The target is a DUF2007 domain-containing protein from the Bacteroidota, a member of a family named for a domain of unknown function. The chain shown may be one domain of a longer protein.

Target sequence: MKNSDEITLLYTCSEIDAQVIKDMLEENQIGAMVINSMNSGLVAGFSGGLQGIESKVFVAEKDIDKAKEILEEFKNSLSTES

The site lies mostly on helices. One stretch runs from I16 to N28 and another from K66 to T80, with Q29 and E81 in loops beside them. Its character is mixed: nonpolar side chains such as M24, I70, F74 and L78 sit among many acidic ones, including D17, D23, E27, E69 and E73. A binder here has to cover greasy patches and answer negative charge at the same time.

The binder is a nanobody, a single antibody domain that reaches its target mainly through three loops, CDR1, CDR2 and CDR3. Residues are numbered sequentially along each chain, not by an antibody scheme.

Starting binder sequence: QVQLQESGGGLVQSGGSLRLSCAASRNISSLIMIGWYRQAPGNQRELVASILNSGTTNYVDSVKGRFTISRDIAENTVYLQMNSLNPEDTAVYYCKGRQLIRRRLPSYWGKGTQVTVSS

Co-folded model of the target and the binder:
């Protein structure tokens, strides 16, 4: 039995993508929380310069199944984006 | 640019039914999601129902069991079947499409169609 009051991590991505995902989730009445952090793991290559911003998108456990469907729609649209 | 055109609105008695149509100028499969919104006088425009390109649907609580969103890809049209209407459903109904373009999610709105439910 899932605890509907708990939040869980849905996805980790760029700040730009997180805002799009959040927009889609909230339009479909799923609350989303985006937490941004500076994380060198998002910066590709060996650059010692600018670190990337990592965004984590959280949703309530009760919403995770629907949120994953919306996330997959986002991912599929990226691969077919013209 | 996507153009959306609603039709099917009108005057109906309480308990009645209407079916709204939203015809799109482009293949509806190019829209990541399509939804119906409504706005009664003095209120904010609010979601009624939406459908993802995958076919997954969503409804607000006030219309669950009464309204059904569907689509016909061959006709390039999204529908909202509205049953068991009551006066609180009176509003202008808008079709809205969302398209994902270069990490942006622009919205395209229809001009709206009036639904009036008399008691």
């Amino acid at each position: 039995m899932k605890n509907s009051d708990e939040i869980t991590l849905l996805y980790t991505c760029s700040e730009i993508d997180a805002q799009v995902i959040k927009d889609m989730l909230e339009e479909n009445q799923i609350g989303a929380m985006v937490i941004n952090s500076m994380n060198s793991g998002l910066v590709a290559g060996f650059s010692g310069g600018l670190q990337g911003i990592e965004s984590k998108v959280f949703v309530a456990e009760k919403d995770i199944d629907k949120a994953k469907e919306i996330l997959e729609e986002f991912k599929n649209s990226l691969s077919t984006e013209s | 640019q996507v153009q959306l055109q609603e039709s099917g609105g009108g005057l109906v008695q309480s308990g009645g039914s209407l079916r709204l149509s939203c015809a799109a100028s482009r293949n509806i499969s190019s829209l990541i999601m399509i939804g119906w919104y409504r706005q009664a006088p003095g209120n904010q425009r609010e979601l009624v129902a939406s459908i993802l390109n995958s076919g997954t649907t969503n409804y607000v609580d006030s219309v669950k069991g009464r309204f059904t969103i569907s689509r016909d890809i061959a006709e390039n049209t999204v529908y909202l079947q509205m049953n068991s209407l009551n006066p609180e459903d009176t509003a202008v109904y808008y079709c809205k499409g969302r398209q994902l373009i270069r990490r942006r999610l622009p919205s395209y709105w229809g001009k709206g169609t009036q639904v009036t439910v008399s008691s």

In the starting model, the binder's I32 and M33 (CDR1) cover the target's M24. L52 (CDR2) lies against I70 and E73, while S50, S54, T56 and N58 supply hydrogen bonds nearby. In CDR3, K96, R98 and R103 form salt bridges with target acids, and L100 meets F74, S77 and L78.

Every effect reported here rests on how a structure prediction model scores the interface; the structures are computed too, and nothing has been measured. Each step changes the running best, and a variant replaces it only when it is predicted to bind better.

**Step 1: M33K**

The mutation is M33K, in CDR1. Engagement of the target by the M33K variant is predicted to wane severely, so the starting design remains the running best. M33 rests against the target's M24 and E27. With K33 the model finds no arrangement it trusts, so there are no new contacts to read. Lysine's charge could in principle suit E27, but it probably sits poorly beside nonpolar M24.

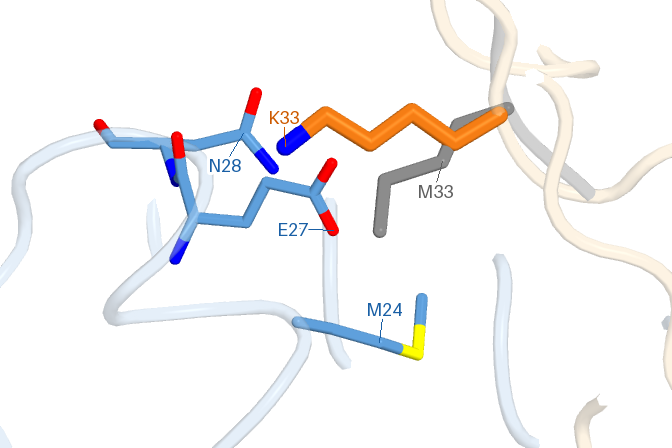
M33K laid onto the earlier design's pose, with the old side chain in gray, the new one in orange and the target's M24, E27 and N28 in blue. Each close-up shows one of several predicted models, with close polar atoms joined by dashes; the description keeps to bonds found in a majority of the models.

**Step 2: T56V and R98P**

Two mutations come together: T56V in CDR2 and R98P in CDR3. Against the target, the T56V, R98P variant is predicted to perform far worse than the running best, which stays as it is. T56 touches the target's K66 and hydrogen-bonds to E69; R98 forms salt bridges with D23 and E27. No reliable pose emerges for the pair. Proline has no charge with which to replace those salt bridges, a likely handicap, though this step alone cannot divide the blame.

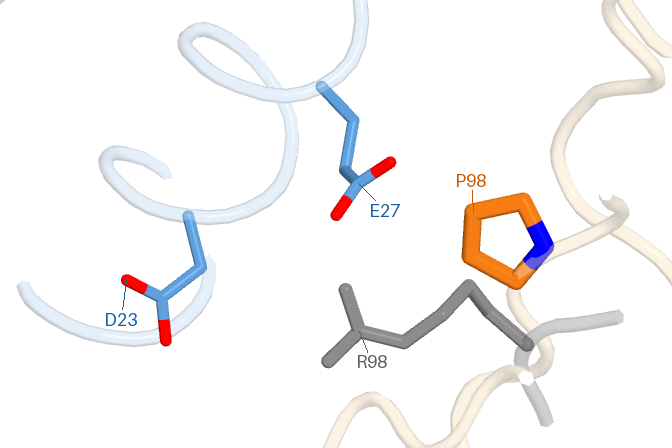
R98P in CDR3, shown with the target's D23 and E27.

**Step 3: T56V**

Now T56V is made alone. Following T56V, this binder is predicted to bind the target more strongly, and the variant becomes the running best. The binder's V56 gives up the hydrogen bond to the target's E69 but still lies against that residue. Elsewhere, the backbone of N53 gains a hydrogen bond to E73, while the backbone of R102 loses one to E81. Valine leaves no side-chain hydroxyl in need of a partner, which may help; the contacts do not settle the matter. The result also shows that T56V by itself does not account for the collapse in step 2.

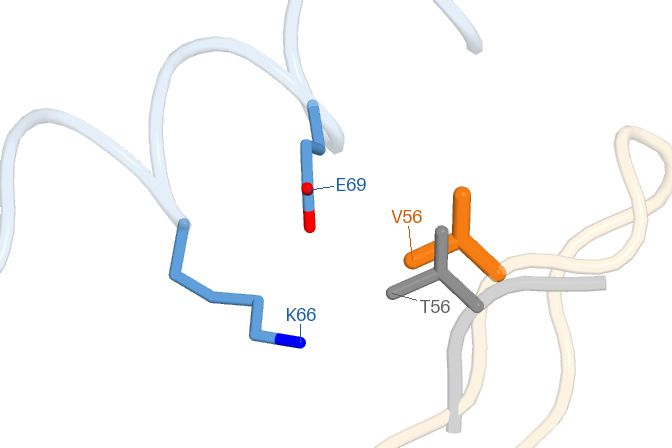
T56V in CDR2, shown with the target's K66 and E69.

**Step 4: N53R**

The mutation is N53R, in CDR2. N53R is predicted to have almost no effect on binding, and the running best is kept. N53 uses its backbone to hydrogen-bond to the target's E73. R53 loses that bond but forms a salt bridge with E73, and it both hydrogen-bonds to S77 and packs against it. The new charged and polar contacts look richer on paper, yet they may do little more than repay the lost backbone bond.

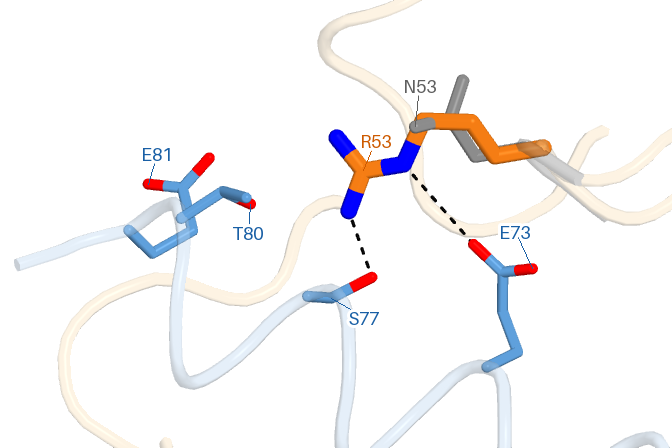
N53R in CDR2, shown with the target's E73, S77, T80 and E81.

**Step 5: S54R and N58S**

Two CDR2 mutations are paired: S54R and N58S. With S54R and N58S, the overall complex is predicted to be more loosely bound, and the running best is unchanged. S54 hydrogen-bonds to the target's E73 through both backbone and side chain. R54 keeps only the backbone bond and lies against E73 and N76, with no salt bridge seen. N58 hydrogen-bonds to the backbone of N28, whereas S58 bonds to N28 and K66. The backbone of R102 also regains its bond to E81. The lost side-chain bond at position 54 may matter, but the two mutations are not separated.

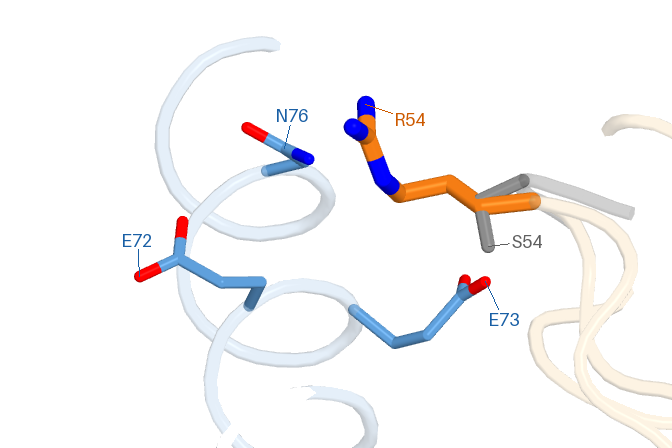
S54R in CDR2, shown with the target's E72, E73 and N76.

**Step 6: S54D and I101V**

S54D in CDR2 is joined by I101V in CDR3. Engagement of the target by the S54D, I101V variant is predicted to wane severely, and the running best stands. S54 bonds to the target's E73 as before, while I101 makes only marginal contact with E81. The model gives no dependable pose for the double variant. Aspartate would bring negative charge close to the already negative E73, so repulsion is a plausible cause, though I101V has not been tested alone.

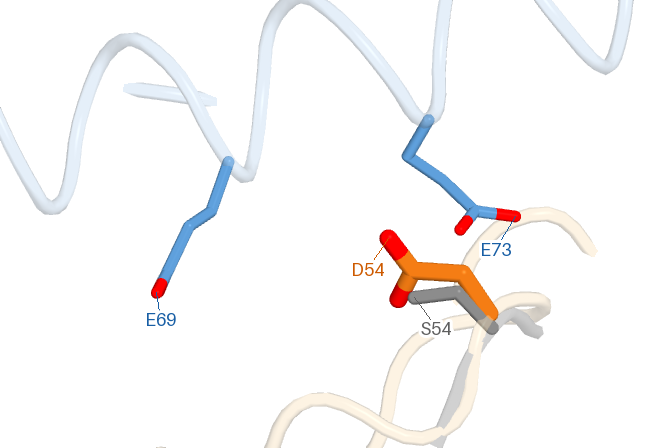
S54D laid onto the earlier design's pose, shown with the target's E69 and E73.

**Step 7: L100M**

The mutation is L100M, in CDR3. Against the target, the L100M variant is predicted to perform about on par with the running best, which is retained. L100 lies against the target's F74, S77 and L78. M100 keeps F74 and S77 but trades L78 for V20, and the binder's L105 loses its contact with D23. Leucine and methionine are both nonpolar and similar in size, which probably explains why the exchange costs so little.

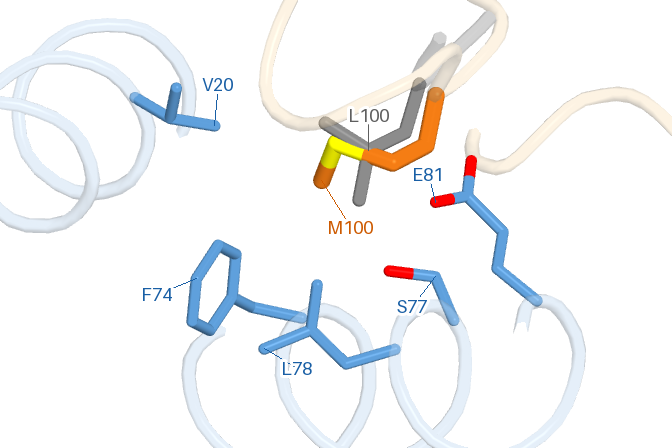
L100M in CDR3, shown with the target's V20, F74, S77, L78 and E81.

**Step 8: M33L**

Position 33 returns with M33L. Following M33L, this binder is predicted to bind the target more weakly, so M33 stays in the running best. M33 touches both M24 and E27 of the target; L33 touches only E27. Leucine is also nonpolar, but losing the contact with M24 probably accounts for at least part of the decline.

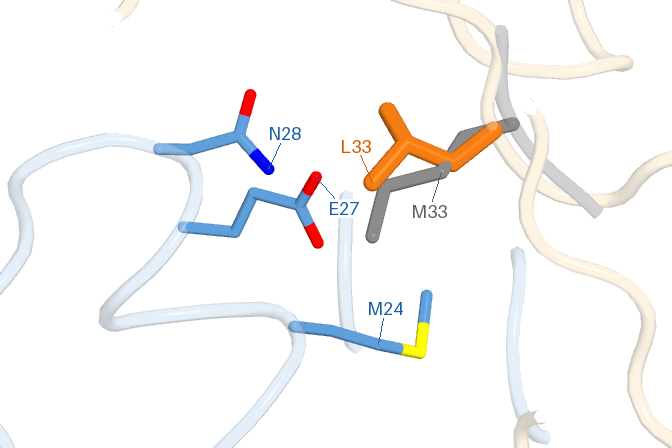
M33L in CDR1, shown with the target's M24, E27 and N28.

**Step 9: M33Y**

The same residue now becomes an aromatic one, M33Y. M33Y is predicted to weaken binding greatly, and the running best does not change. No trustworthy pose is found, so the fate of the contacts with the target's M24 and E27 is unknown. Tyrosine is bulkier than methionine and carries a polar hydroxyl, and the space beside M24 may not accommodate it.

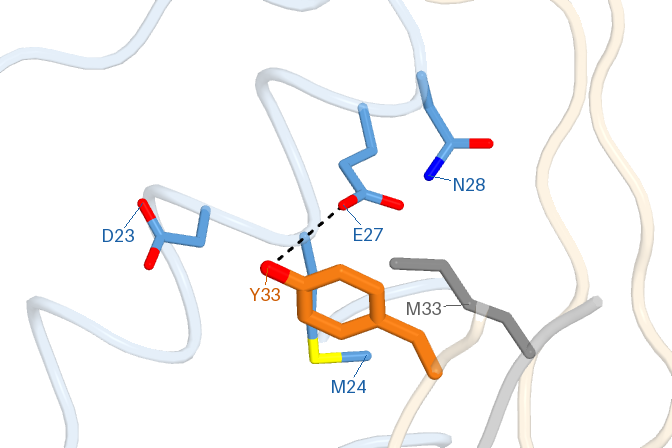
M33Y in CDR1, shown with the target's D23, M24, E27 and N28.

**Step 10: N53K and N58T**

Two CDR2 mutations are made together: N53K and N58T. With N53K and N58T, the overall complex is predicted to be more tightly bound, and both are carried forward in the new running best. The backbone bond from N53 to the target's E73 disappears, and K53 only grazes E73 and T80. N58 bonds to the backbone of N28; T58 bonds to N28 and K66 and also packs against N28. The fuller contacts at position 58 may contribute, but the gain belongs to the pair.

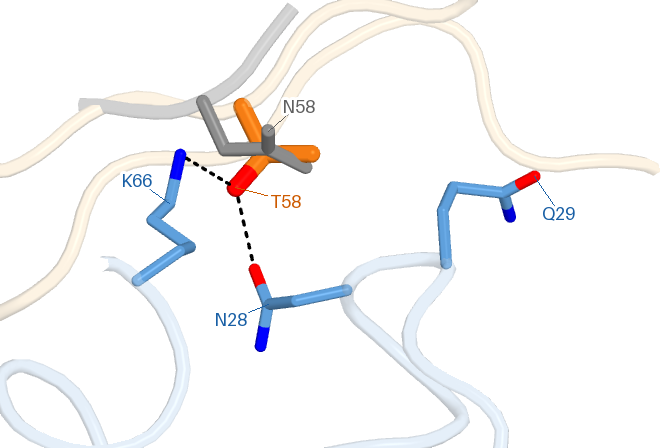
N58T in CDR2, shown with the target's N28, Q29 and K66.

**Step 11: I32F and R102T**

I32F in CDR1 is combined with R102T in CDR3. Engagement of the target by the I32F, R102T variant is predicted to wane severely, leaving the running best in place. I32 lies against the target's M24, E73 and S77, and R102 hydrogen-bonds to E81 through its backbone. The model settles on no credible pose. Phenylalanine is nonpolar like isoleucine but larger and aromatic, so crowding is possible; the part played by R102T remains unknown.

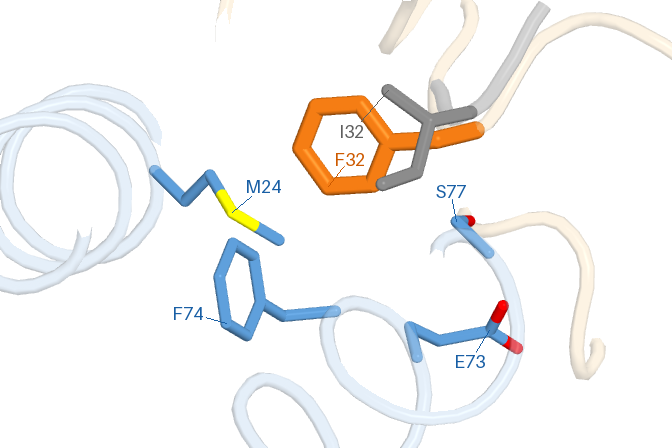
I32F in CDR1, shown with the target's M24, E73, F74 and S77.

**Step 12: L52S and R98M**

The mutations are L52S in CDR2 and R98M in CDR3. Against the target, the L52S, R98M variant is predicted to perform far worse than the running best, which is kept. L52 covers the target's I70 and E73, while R98 forms salt bridges with D23 and E27. Again no pose can be relied on. Serine offers little nonpolar surface and methionine no charge, so either change could hurt; the step does not say which does.

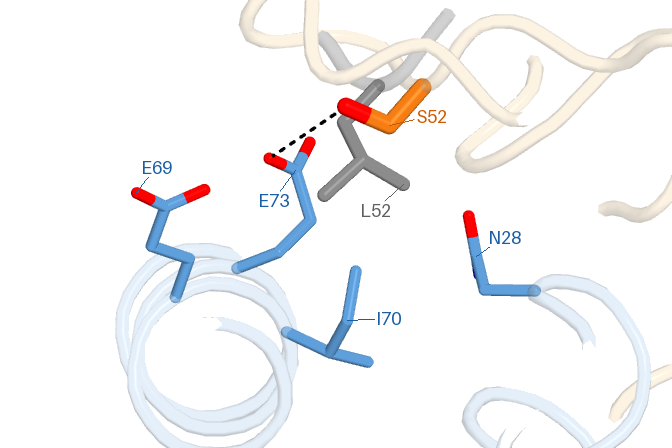
L52S in CDR2, shown with the target's N28, E69, I70 and E73.

**Step 13: M33L and K53N**

M33L is tried again, now with K53N, which restores the original residue at position 53. Following M33L and K53N, this binder is predicted to bind the target far more weakly, and K53 and M33 both stay. L33 again touches only the target's E27, losing M24. N53 recovers its backbone hydrogen bond to E73, yet that does not rescue the variant. The contacts do not explain so large a drop.

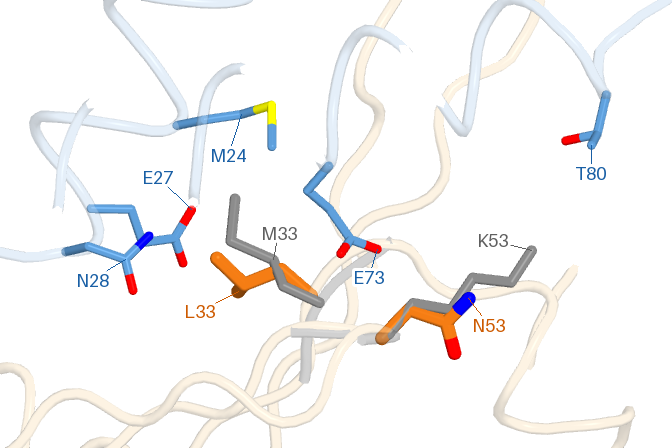
M33L and K53N, shown with the target's M24, E27, N28, E73 and T80.

**Step 14: S50T**

The mutation is S50T, in CDR2. S50T is predicted to improve binding and enters the running best. The hydrogen bond from S50 to the target's N28 is still there with T50, and no other contact is seen to change. Threonine keeps serine's hydroxyl and adds a methyl group, whose small extra nonpolar bulk may help, although the contacts do not show how.

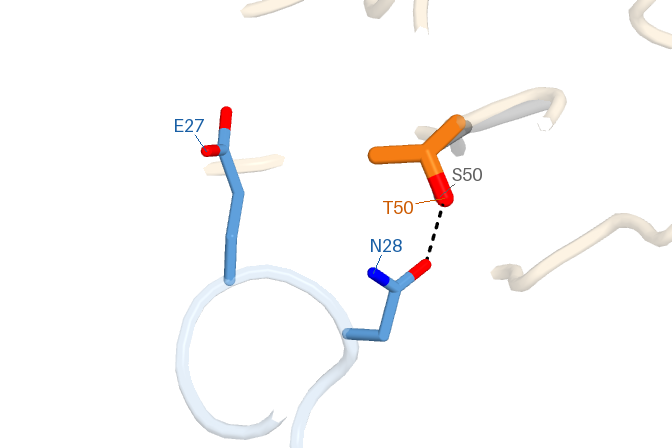
S50T in CDR2, shown with the target's E27 and N28.

**Step 15: M33L and S54L**

M33L appears once more, paired with S54L. With M33L and S54L, the overall complex is predicted to be about as tightly bound, so the running best is retained. L33 loses the target's M24. L54 keeps its backbone bond to E73, loses the side-chain bond, and packs against E73 and N76. The backbones of K53, G55 and V56 gain bonds to E73, while I32, R98 and L105 each lose a packing contact. These gains and losses may roughly cancel.

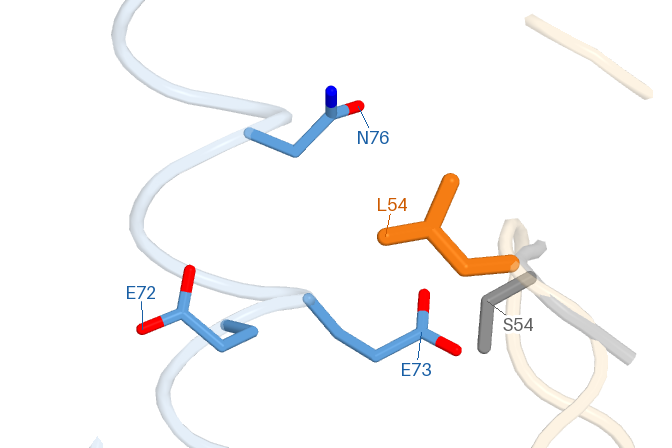
S54L in CDR2, shown with the target's E72, E73 and N76.

**Step 16: L52H and L100N**

Two leucines change: L52H in CDR2 and L100N in CDR3. Engagement of the target by the L52H, L100N variant is predicted to wane severely, and the running best stands. L52 lies against the target's I70 and E73, L100 against F74, S77 and L78. No convincing pose is found. Both replacements are more polar than leucine and probably suit these nonpolar surfaces poorly, though their separate costs are unknown.

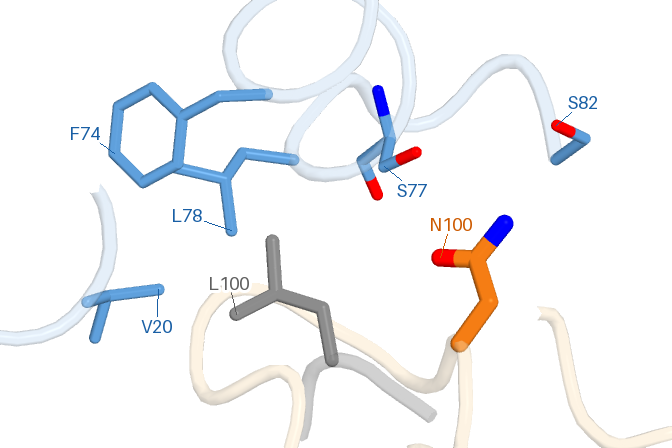
L100N in CDR3, shown with the target's V20, F74, S77, L78 and S82.

**The best design and what the target wants**

The best design is the variant from step 14, which carries S50T, N53K, T56V and N58T. It is predicted to bind far better than the starting binder.

Final binder sequence: QVQLQESGGGLVQSGGSLRLSCAASRNISSLIMIGWYRQAPGNQRELVATILKSGVTTYVDSVKGRFTISRDIAENTVYLQMNSLNPEDTAVYYCKGRQLIRRRLPSYWGKGTQVTVSS

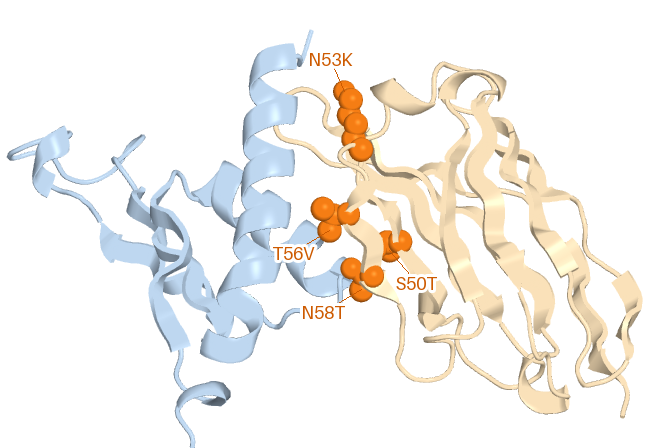
The whole final complex, with the target in pale blue, the binder in pale orange and the side chains that differ from the start as orange spheres.

The predictions favor a binder that matches both faces of this site. Around the target's M24, they favor methionine at position 33: lysine and tyrosine are each predicted to be very costly, and leucine alone is worse, though it is tolerated alongside S54L. I32 shares this patch, and its replacement by phenylalanine fails only in company with R102T.

Nonpolar side chains also look right at positions 52 and 100, facing I70 and the F74–L78 region. Methionine can stand in for L100 at little cost. Polar replacements at 52 and 100 appear only in variants that fail badly, always with a second mutation.

The target's acids call for positive charge in CDR3. R98 meets D23 and E27, and both variants that remove its charge fare far worse, though each carries another mutation. K96 and R103 make similar salt bridges but are never tested.

In CDR2, the predictions favor threonine at 50, and valine at 56 beside E69. Threonine at 58, near N28 and K66, is favored only as a partner of N53K. At position 54, serine bonds to E73 and no replacement tried is predicted to do better; aspartate, which adds negative charge near E73, is best avoided, with the caution that it was tried only with I101V. Extra charge is no guarantee either: arginine at 53 gains a salt bridge to E73 without a predicted benefit.